# Changing a minibinder against an ester cyclase

Our target is an ester cyclase from a Gammaproteobacteria bacterium.

Target sequence: MSRQRAEEVMRRYLTEVVGEGKLELIDELAAEDMVDHTQTIPGRAGLVAHVKSFRERNRDVELNVERIIASDDEVVGIWTWRATHSTDMYGVPPLGAKLEVRVASIFRLRDGMVIEYEVISDALTGFRRMGADVEIRPASATRLSRRALGRGA

Starting binder: HTRIIVDITPERISVFMELRGRRGEVRVVPFDEPIDVPALSEGELVRLANRALEEAKDDLARFAEAVRRQ

Every structure and binding effect here is computed rather than measured, and may be mistaken.

## R3H

Computationally, the binder carrying R3H compares favorably with the starting design. Arg3, on the binder's first strand, forms a salt bridge with target Glu135 but also sits near the positive target Arg137. Histidine still rests against target Asp133 and hydrogen-bonds to Glu135. Being mostly uncharged, it plausibly keeps a polar partnership while shedding the repulsion. This mutant becomes our incumbent, the best design so far.

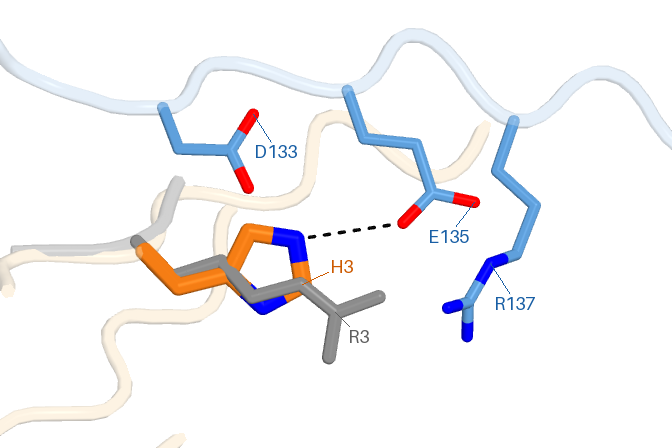
R3H beside target Asp133, Glu135 and Arg137, with the old side chain gray, the new one orange and target residues blue. The close-ups each come from a single predicted structure, whose polar contacts are dashed; a bond that most other predictions lack is treated as absent in the text.

## E11Q and K57Y

The predicted verdict on E11Q with K57Y is a loss. Binder position 11, in a loop, makes no lasting contact either way. Lys57, on the binder's helix, lies against target Arg57, Tyr90 and Phe127. Tyrosine keeps only Phe127 of these, reaches target Trp81 and Met89, and the whole binder shifts. The ring may be hard to accommodate, though we cannot separate the two changes.

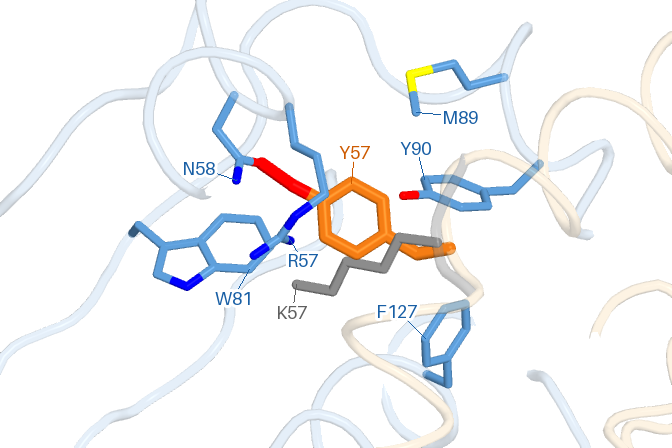
K57Y near target Arg57, Trp81, Met89, Tyr90 and Phe127, with the old binder laid onto the new pose.

## L19E and E54Q

The complex with the L19E and E54Q mutant is predicted to hold less tightly than the incumbent's. Leu19, on the binder's second strand, rests on target Gly91, which glutamate only grazes. On the helix, Gln54 adds a backbone hydrogen bond to target Ser121 but gives up Glu54's contact with target Val119. Binder Thr2 and Met17 also lose contacts with the target's Tyr90 to Val92 loop, so a loosened grip there may contribute.

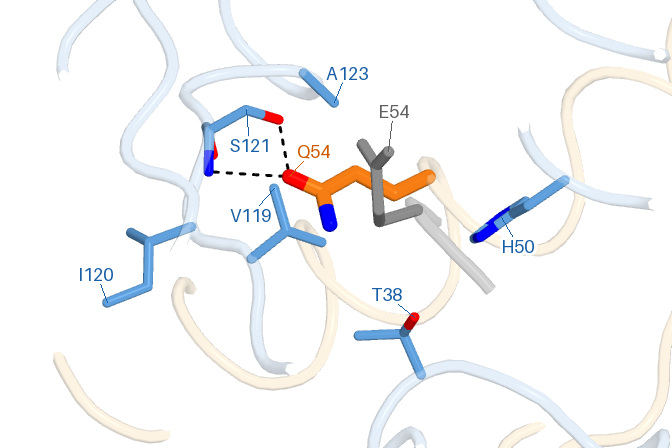
E54Q with target Val119, Ile120 and Ser121.

## V6E and L53F

Binding after V6E and L53F is predicted to be far weaker. Binder position 6 keeps its backbone hydrogen bonds to target Glu135 and Arg137, and the ring at binder position 53 touches the same target residues as leucine: Ala123, Leu124 and Phe127. Nearby, binder Ile4 loses target Val134. The contacts hardly explain so large a drop. Perhaps the ring crowds this hydrophobic patch, or glutamate suits the strand less than valine.

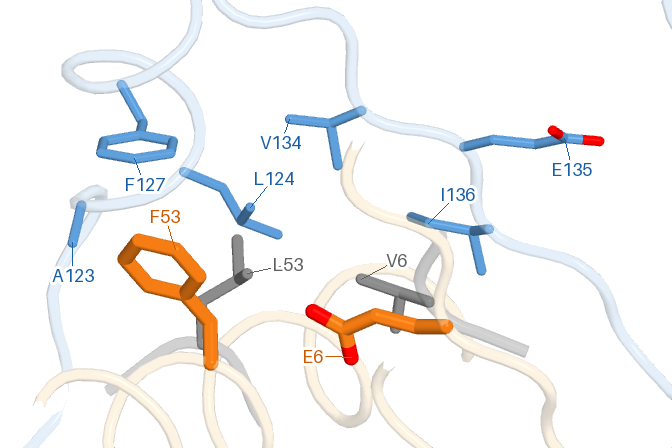
L53F and V6E with target Ala123, Leu124, Phe127, Val134, Glu135 and Ile136.

## H3R and N50Q

Adding H3R and N50Q should make binding weaker. The first change restores the arginine we already found less favorable. On the binder's helix, Asn50 hydrogen-bonds to the backbone of target Ser121, Ala123 and Leu124. Glutamine, one carbon longer, trades that network for a bond to target Asp122. Asparagine's length looks well matched, but the reversion could account for the loss too.

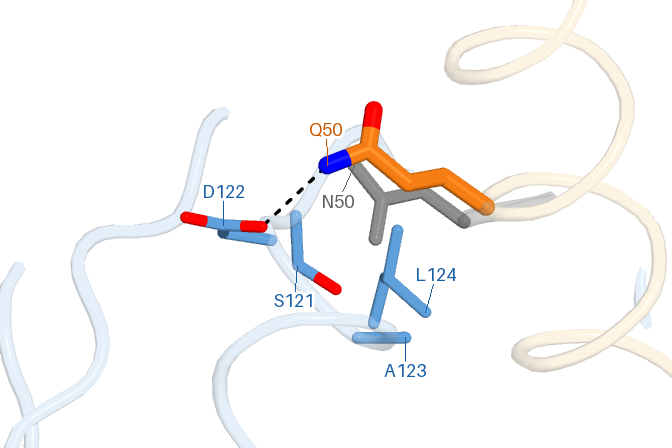
N50Q beside target Ser121, Asp122, Ala123 and Leu124.

## E55S and A64F

In the calculation, the binder carrying E55S and A64F compares very unfavorably with the incumbent. No reliable docking arrangement emerges, so we have no new contacts to read. In the incumbent, these helix positions meet the target at Thr38 for Glu55 and Tyr90 for Ala64. A large ring may not fit where alanine sits, but the serine could also be responsible.

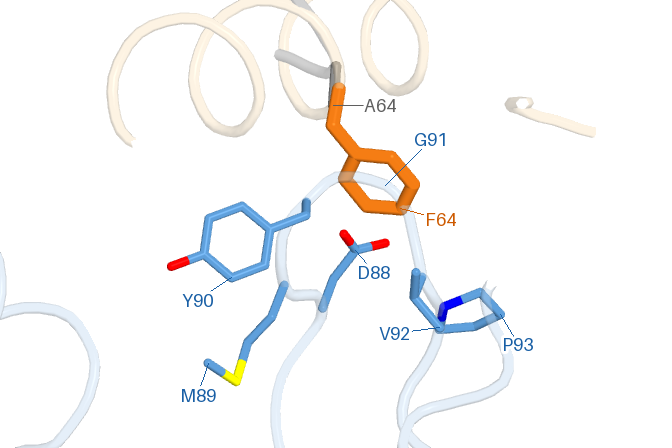
A64F laid onto the earlier design's pose, near target Met89, Tyr90 and Gly91.

## K57Q

For K57Q alone, the computed verdict is a loss. Glutamine removes the binder's positive charge beside target Arg57, which sounds helpful. Yet it touches only target Phe127, where lysine also reaches target Arg57 and Tyr90. I infer that lysine's long, flexible carbon chain is worth more here than its charge costs.

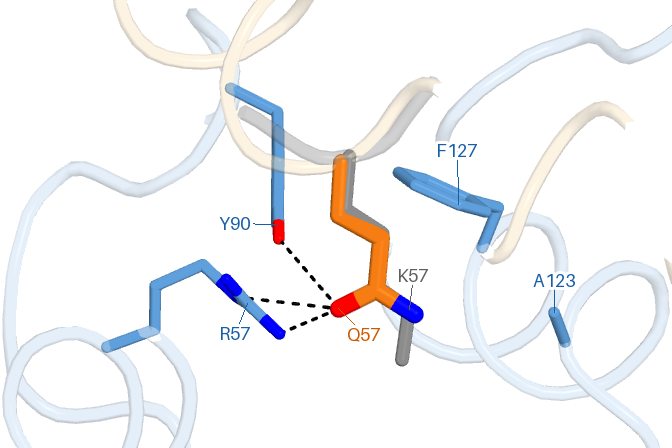
K57Q with target Arg57, Tyr90 and Phe127.

## E54N

The E54N mutant is expected to form a looser complex than the incumbent. Like glutamine earlier, asparagine bonds to both the side chain and backbone of target Ser121 and lets go of target Val119. Binder Asn50 meanwhile loses its own bond to that backbone, and binder Met17 leaves target Tyr90. In this setting, the added hydrogen bond apparently fails to cover the losses.

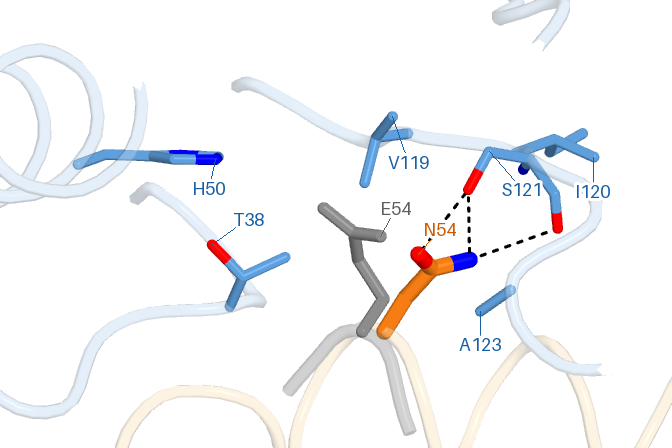
E54N with target Val119, Ile120 and Ser121.

## I5F and L53P

With I5F and L53P, modelled binding is much weaker. On the binder's first strand, Phe5 keeps isoleucine's contact with target Arg137 and adds target Glu135, while binder His3 loses its bond to that glutamate. Pro53 retains only Leu124 of the target's hydrophobic patch. Proline also lacks the backbone hydrogen a helix needs, which makes it the likelier culprit, though it is not tested alone.

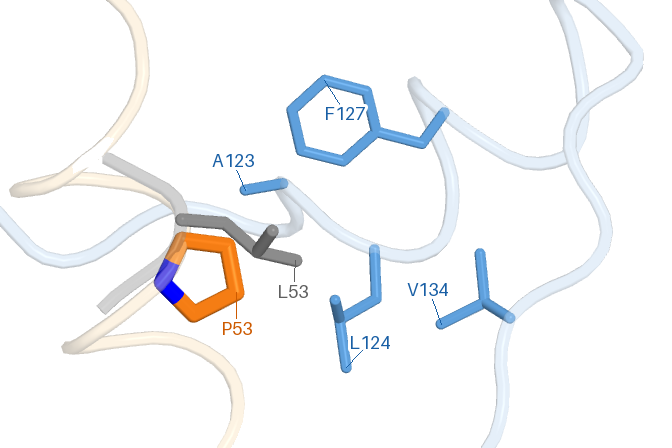
L53P facing target Ala123, Leu124 and Phe127.

## K57H

Putting K57H into the binder should weaken binding. Histidine merely brushes target Arg57 and loses target Tyr90 and Phe127, and binder Met17 slips off Tyr90 as well. So the residue that helps at position 3 seems to lack the reach needed here. Our incumbent still carries only R3H.

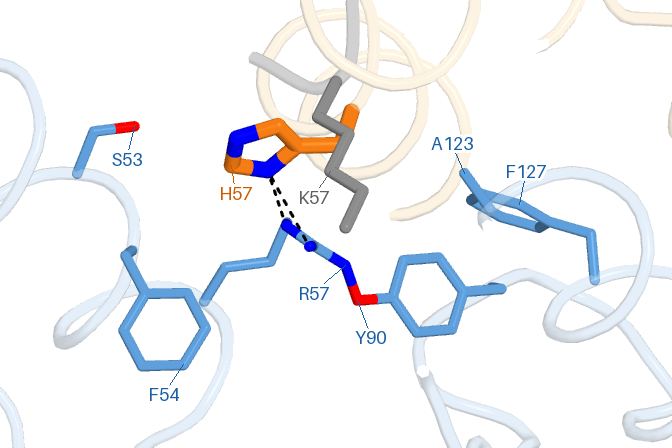
K57H among target Arg57, Tyr90 and Phe127.

## P10D and E55R

Computationally, the binder with P10D and E55R comes out ahead of the incumbent. In a binder loop, Asp10 gives up proline's contact with target Leu144 and finds no steady partner. On the helix, Arg55 exchanges glutamate's contact with target Thr38 for one with target His37 and a salt bridge to target Glu118. Binder Asp58 also gains a hydrogen bond to target Gln39. Charge pairing is an attractive explanation, but neither change is isolated. Both join the incumbent.

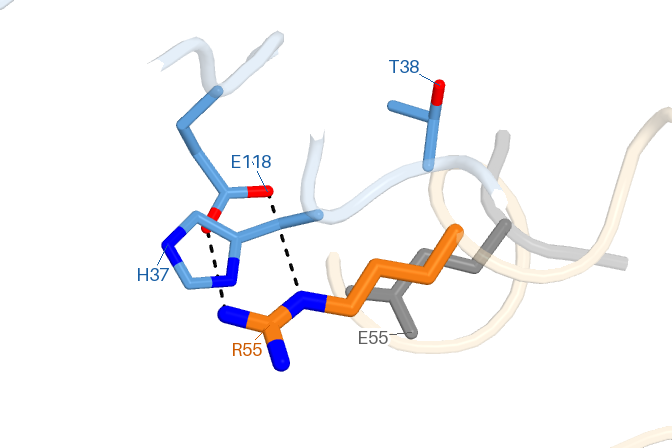
E55R with target His37, Thr38 and Glu118.

## S41E and D59Y

The predicted verdict on S41E with D59Y is a large loss. Binder loop position 41 has no stable contact before or after. On the helix, Asp59 only skims target Thr40, and tyrosine finds no lasting partner. Still, the binder moves, and its Asp58 loses a hydrogen bond to target Ser53. The direct contacts leave this result unexplained.

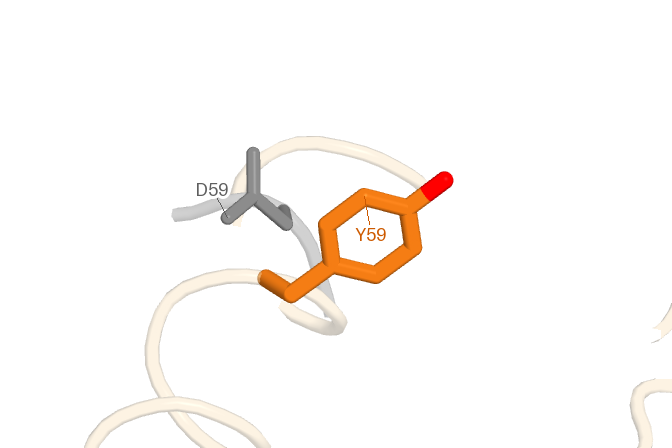
D59Y with the old binder laid onto the new pose, and no target residue near enough to draw.

## I8K and L53N

The complex with the I8K and L53N mutant is predicted to be far less tight than the incumbent's. Again, the binder has no trustworthy placement. Binder Ile8 had paired its backbone with target Arg137, and lysine could bring like charges together there. Asparagine replaces the leucine that meets target Ala123, Leu124 and Phe127, and a polar amide is probably a poor match for that greasy surface.

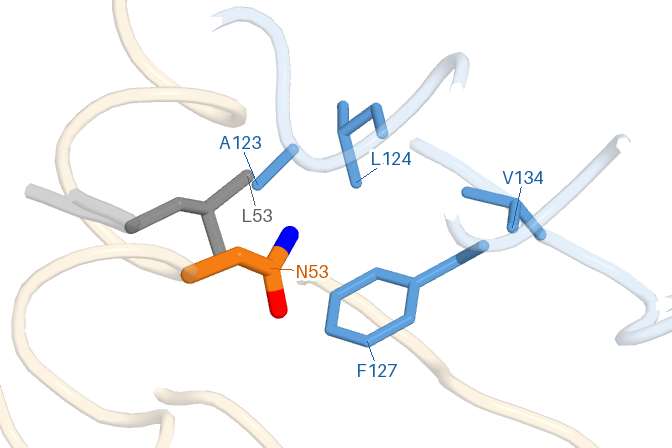
L53N with target Ala123, Leu124 and Phe127.

## I5Y and R55K

After I5Y and R55K, expected binding is far weaker. Binder Tyr5, like phenylalanine before it, lies across target Glu135 and Arg137. Binder Lys55 keeps the positive charge but holds neither target His37 nor Glu118, suggesting that arginine's reach and broad tip matter. Binder Asp7 gains a salt bridge to target Arg137, as it does in the V6E and I5F mutants. All three fare much worse, so that bridge is no guarantee of improvement.

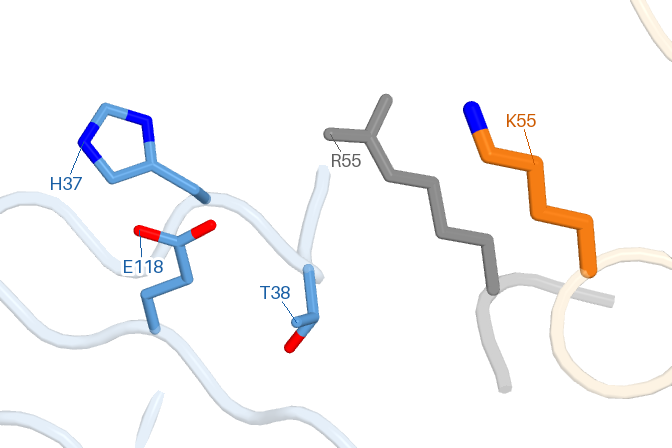
R55K near target His37, Thr38 and Glu118.

## L19G and R55V

Introducing L19G and R55V should loosen binding. Glycine leaves binder position 19 without a side chain to meet target Gly91, and binder Thr2, Met17 and Leu60 lose contacts with target Tyr90. Binder Val55 touches target Thr38 but abandons His37 and the Glu118 salt bridge. Either change could explain the decline, and the incumbent stays.

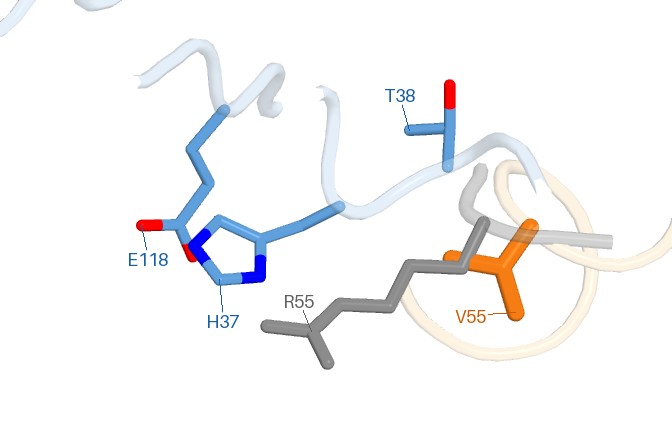
L19G and R55V's position 55, showing R55V with target His37, Thr38 and Glu118.

## L19Q and E54N

In the calculation, the binder carrying L19Q and E54N compares favorably with the incumbent. Where leucine simply rests on target Gly91, binder Gln19 hydrogen-bonds to the backbone of target Tyr90 and Gly91. Binder Asn54 makes its bonds to target Ser121, and this time also nestles against target Val119 and Ile120. Remember that E54N alone loses, before P10D and E55R are present. The gain could therefore come from Gln19, from a better setting for Asn54, or from both. We keep the pair.

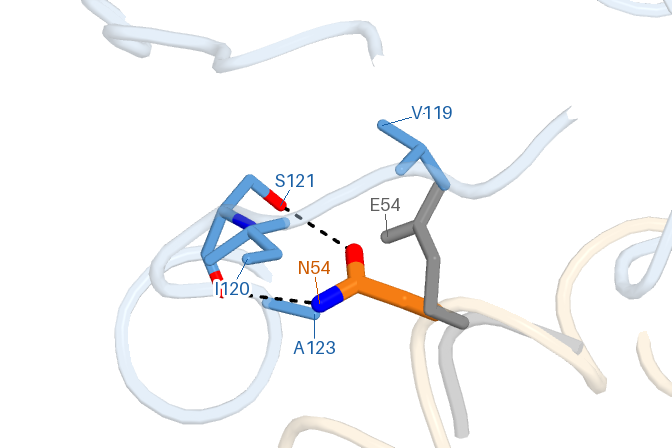
E54N against target Val119, Ile120 and Ser121.

## The resulting design

That mutant is our overall best, carrying R3H, P10D, L19Q, E54N and E55R. Its modelled interface is confident, and it is predicted to bind far better than the starting design.

Final binder: HTHIIVDITDERISVFMEQRGRRGEVRVVPFDEPIDVPALSEGELVRLANRALNRAKDDLARFAEAVRRQ

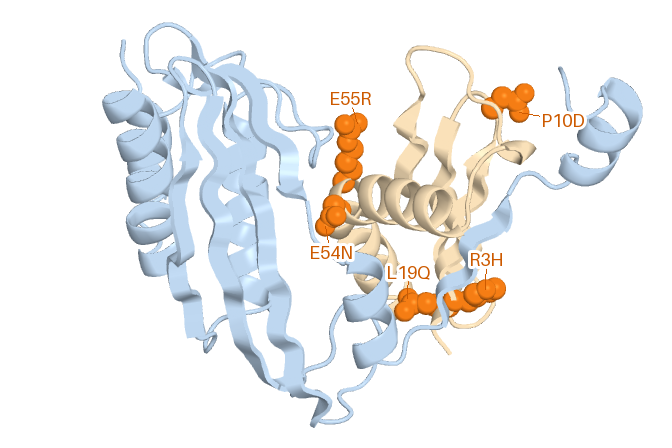
The whole final complex, with the target pale blue, the binder pale orange and the changed side chains as orange spheres.

## What this target wants

The predictions favor a binder whose first strand pairs, through the backbones of Thr2, Ile4, Val6 and Ile8, with the target stretch from Asp133 to Ala139. On that strand, they prefer histidine to arginine at position 3, beside target Glu135 and Arg137.

They also favor a hydrophobic center, with binder Ile4, Leu53 and Leu60 gathered around target Phe127. Binder position 57 does best with lysine's long chain, even near a like charge.

Around that center, they favor polar side chains of suitable length: binder Asn50 for the target backbone at Ala123 and Leu124, Gln19 for the backbone at Tyr90 and Gly91, and Arg55 for target Glu118. Binder Asp58 and Arg68 pair with target Arg57 and Asp88. Binder Asn54 suits target Ser121 only in some contexts, and the preferences at 19, 50 and 55 rest on paired changes.

Finally, the predictions argue against tyrosine, glutamine or histidine at binder position 57. With the same caution about paired changes, they discourage phenylalanine, proline or asparagine at 53, aromatic rings at 5, 59 and 64, and new charges at 6 and 8.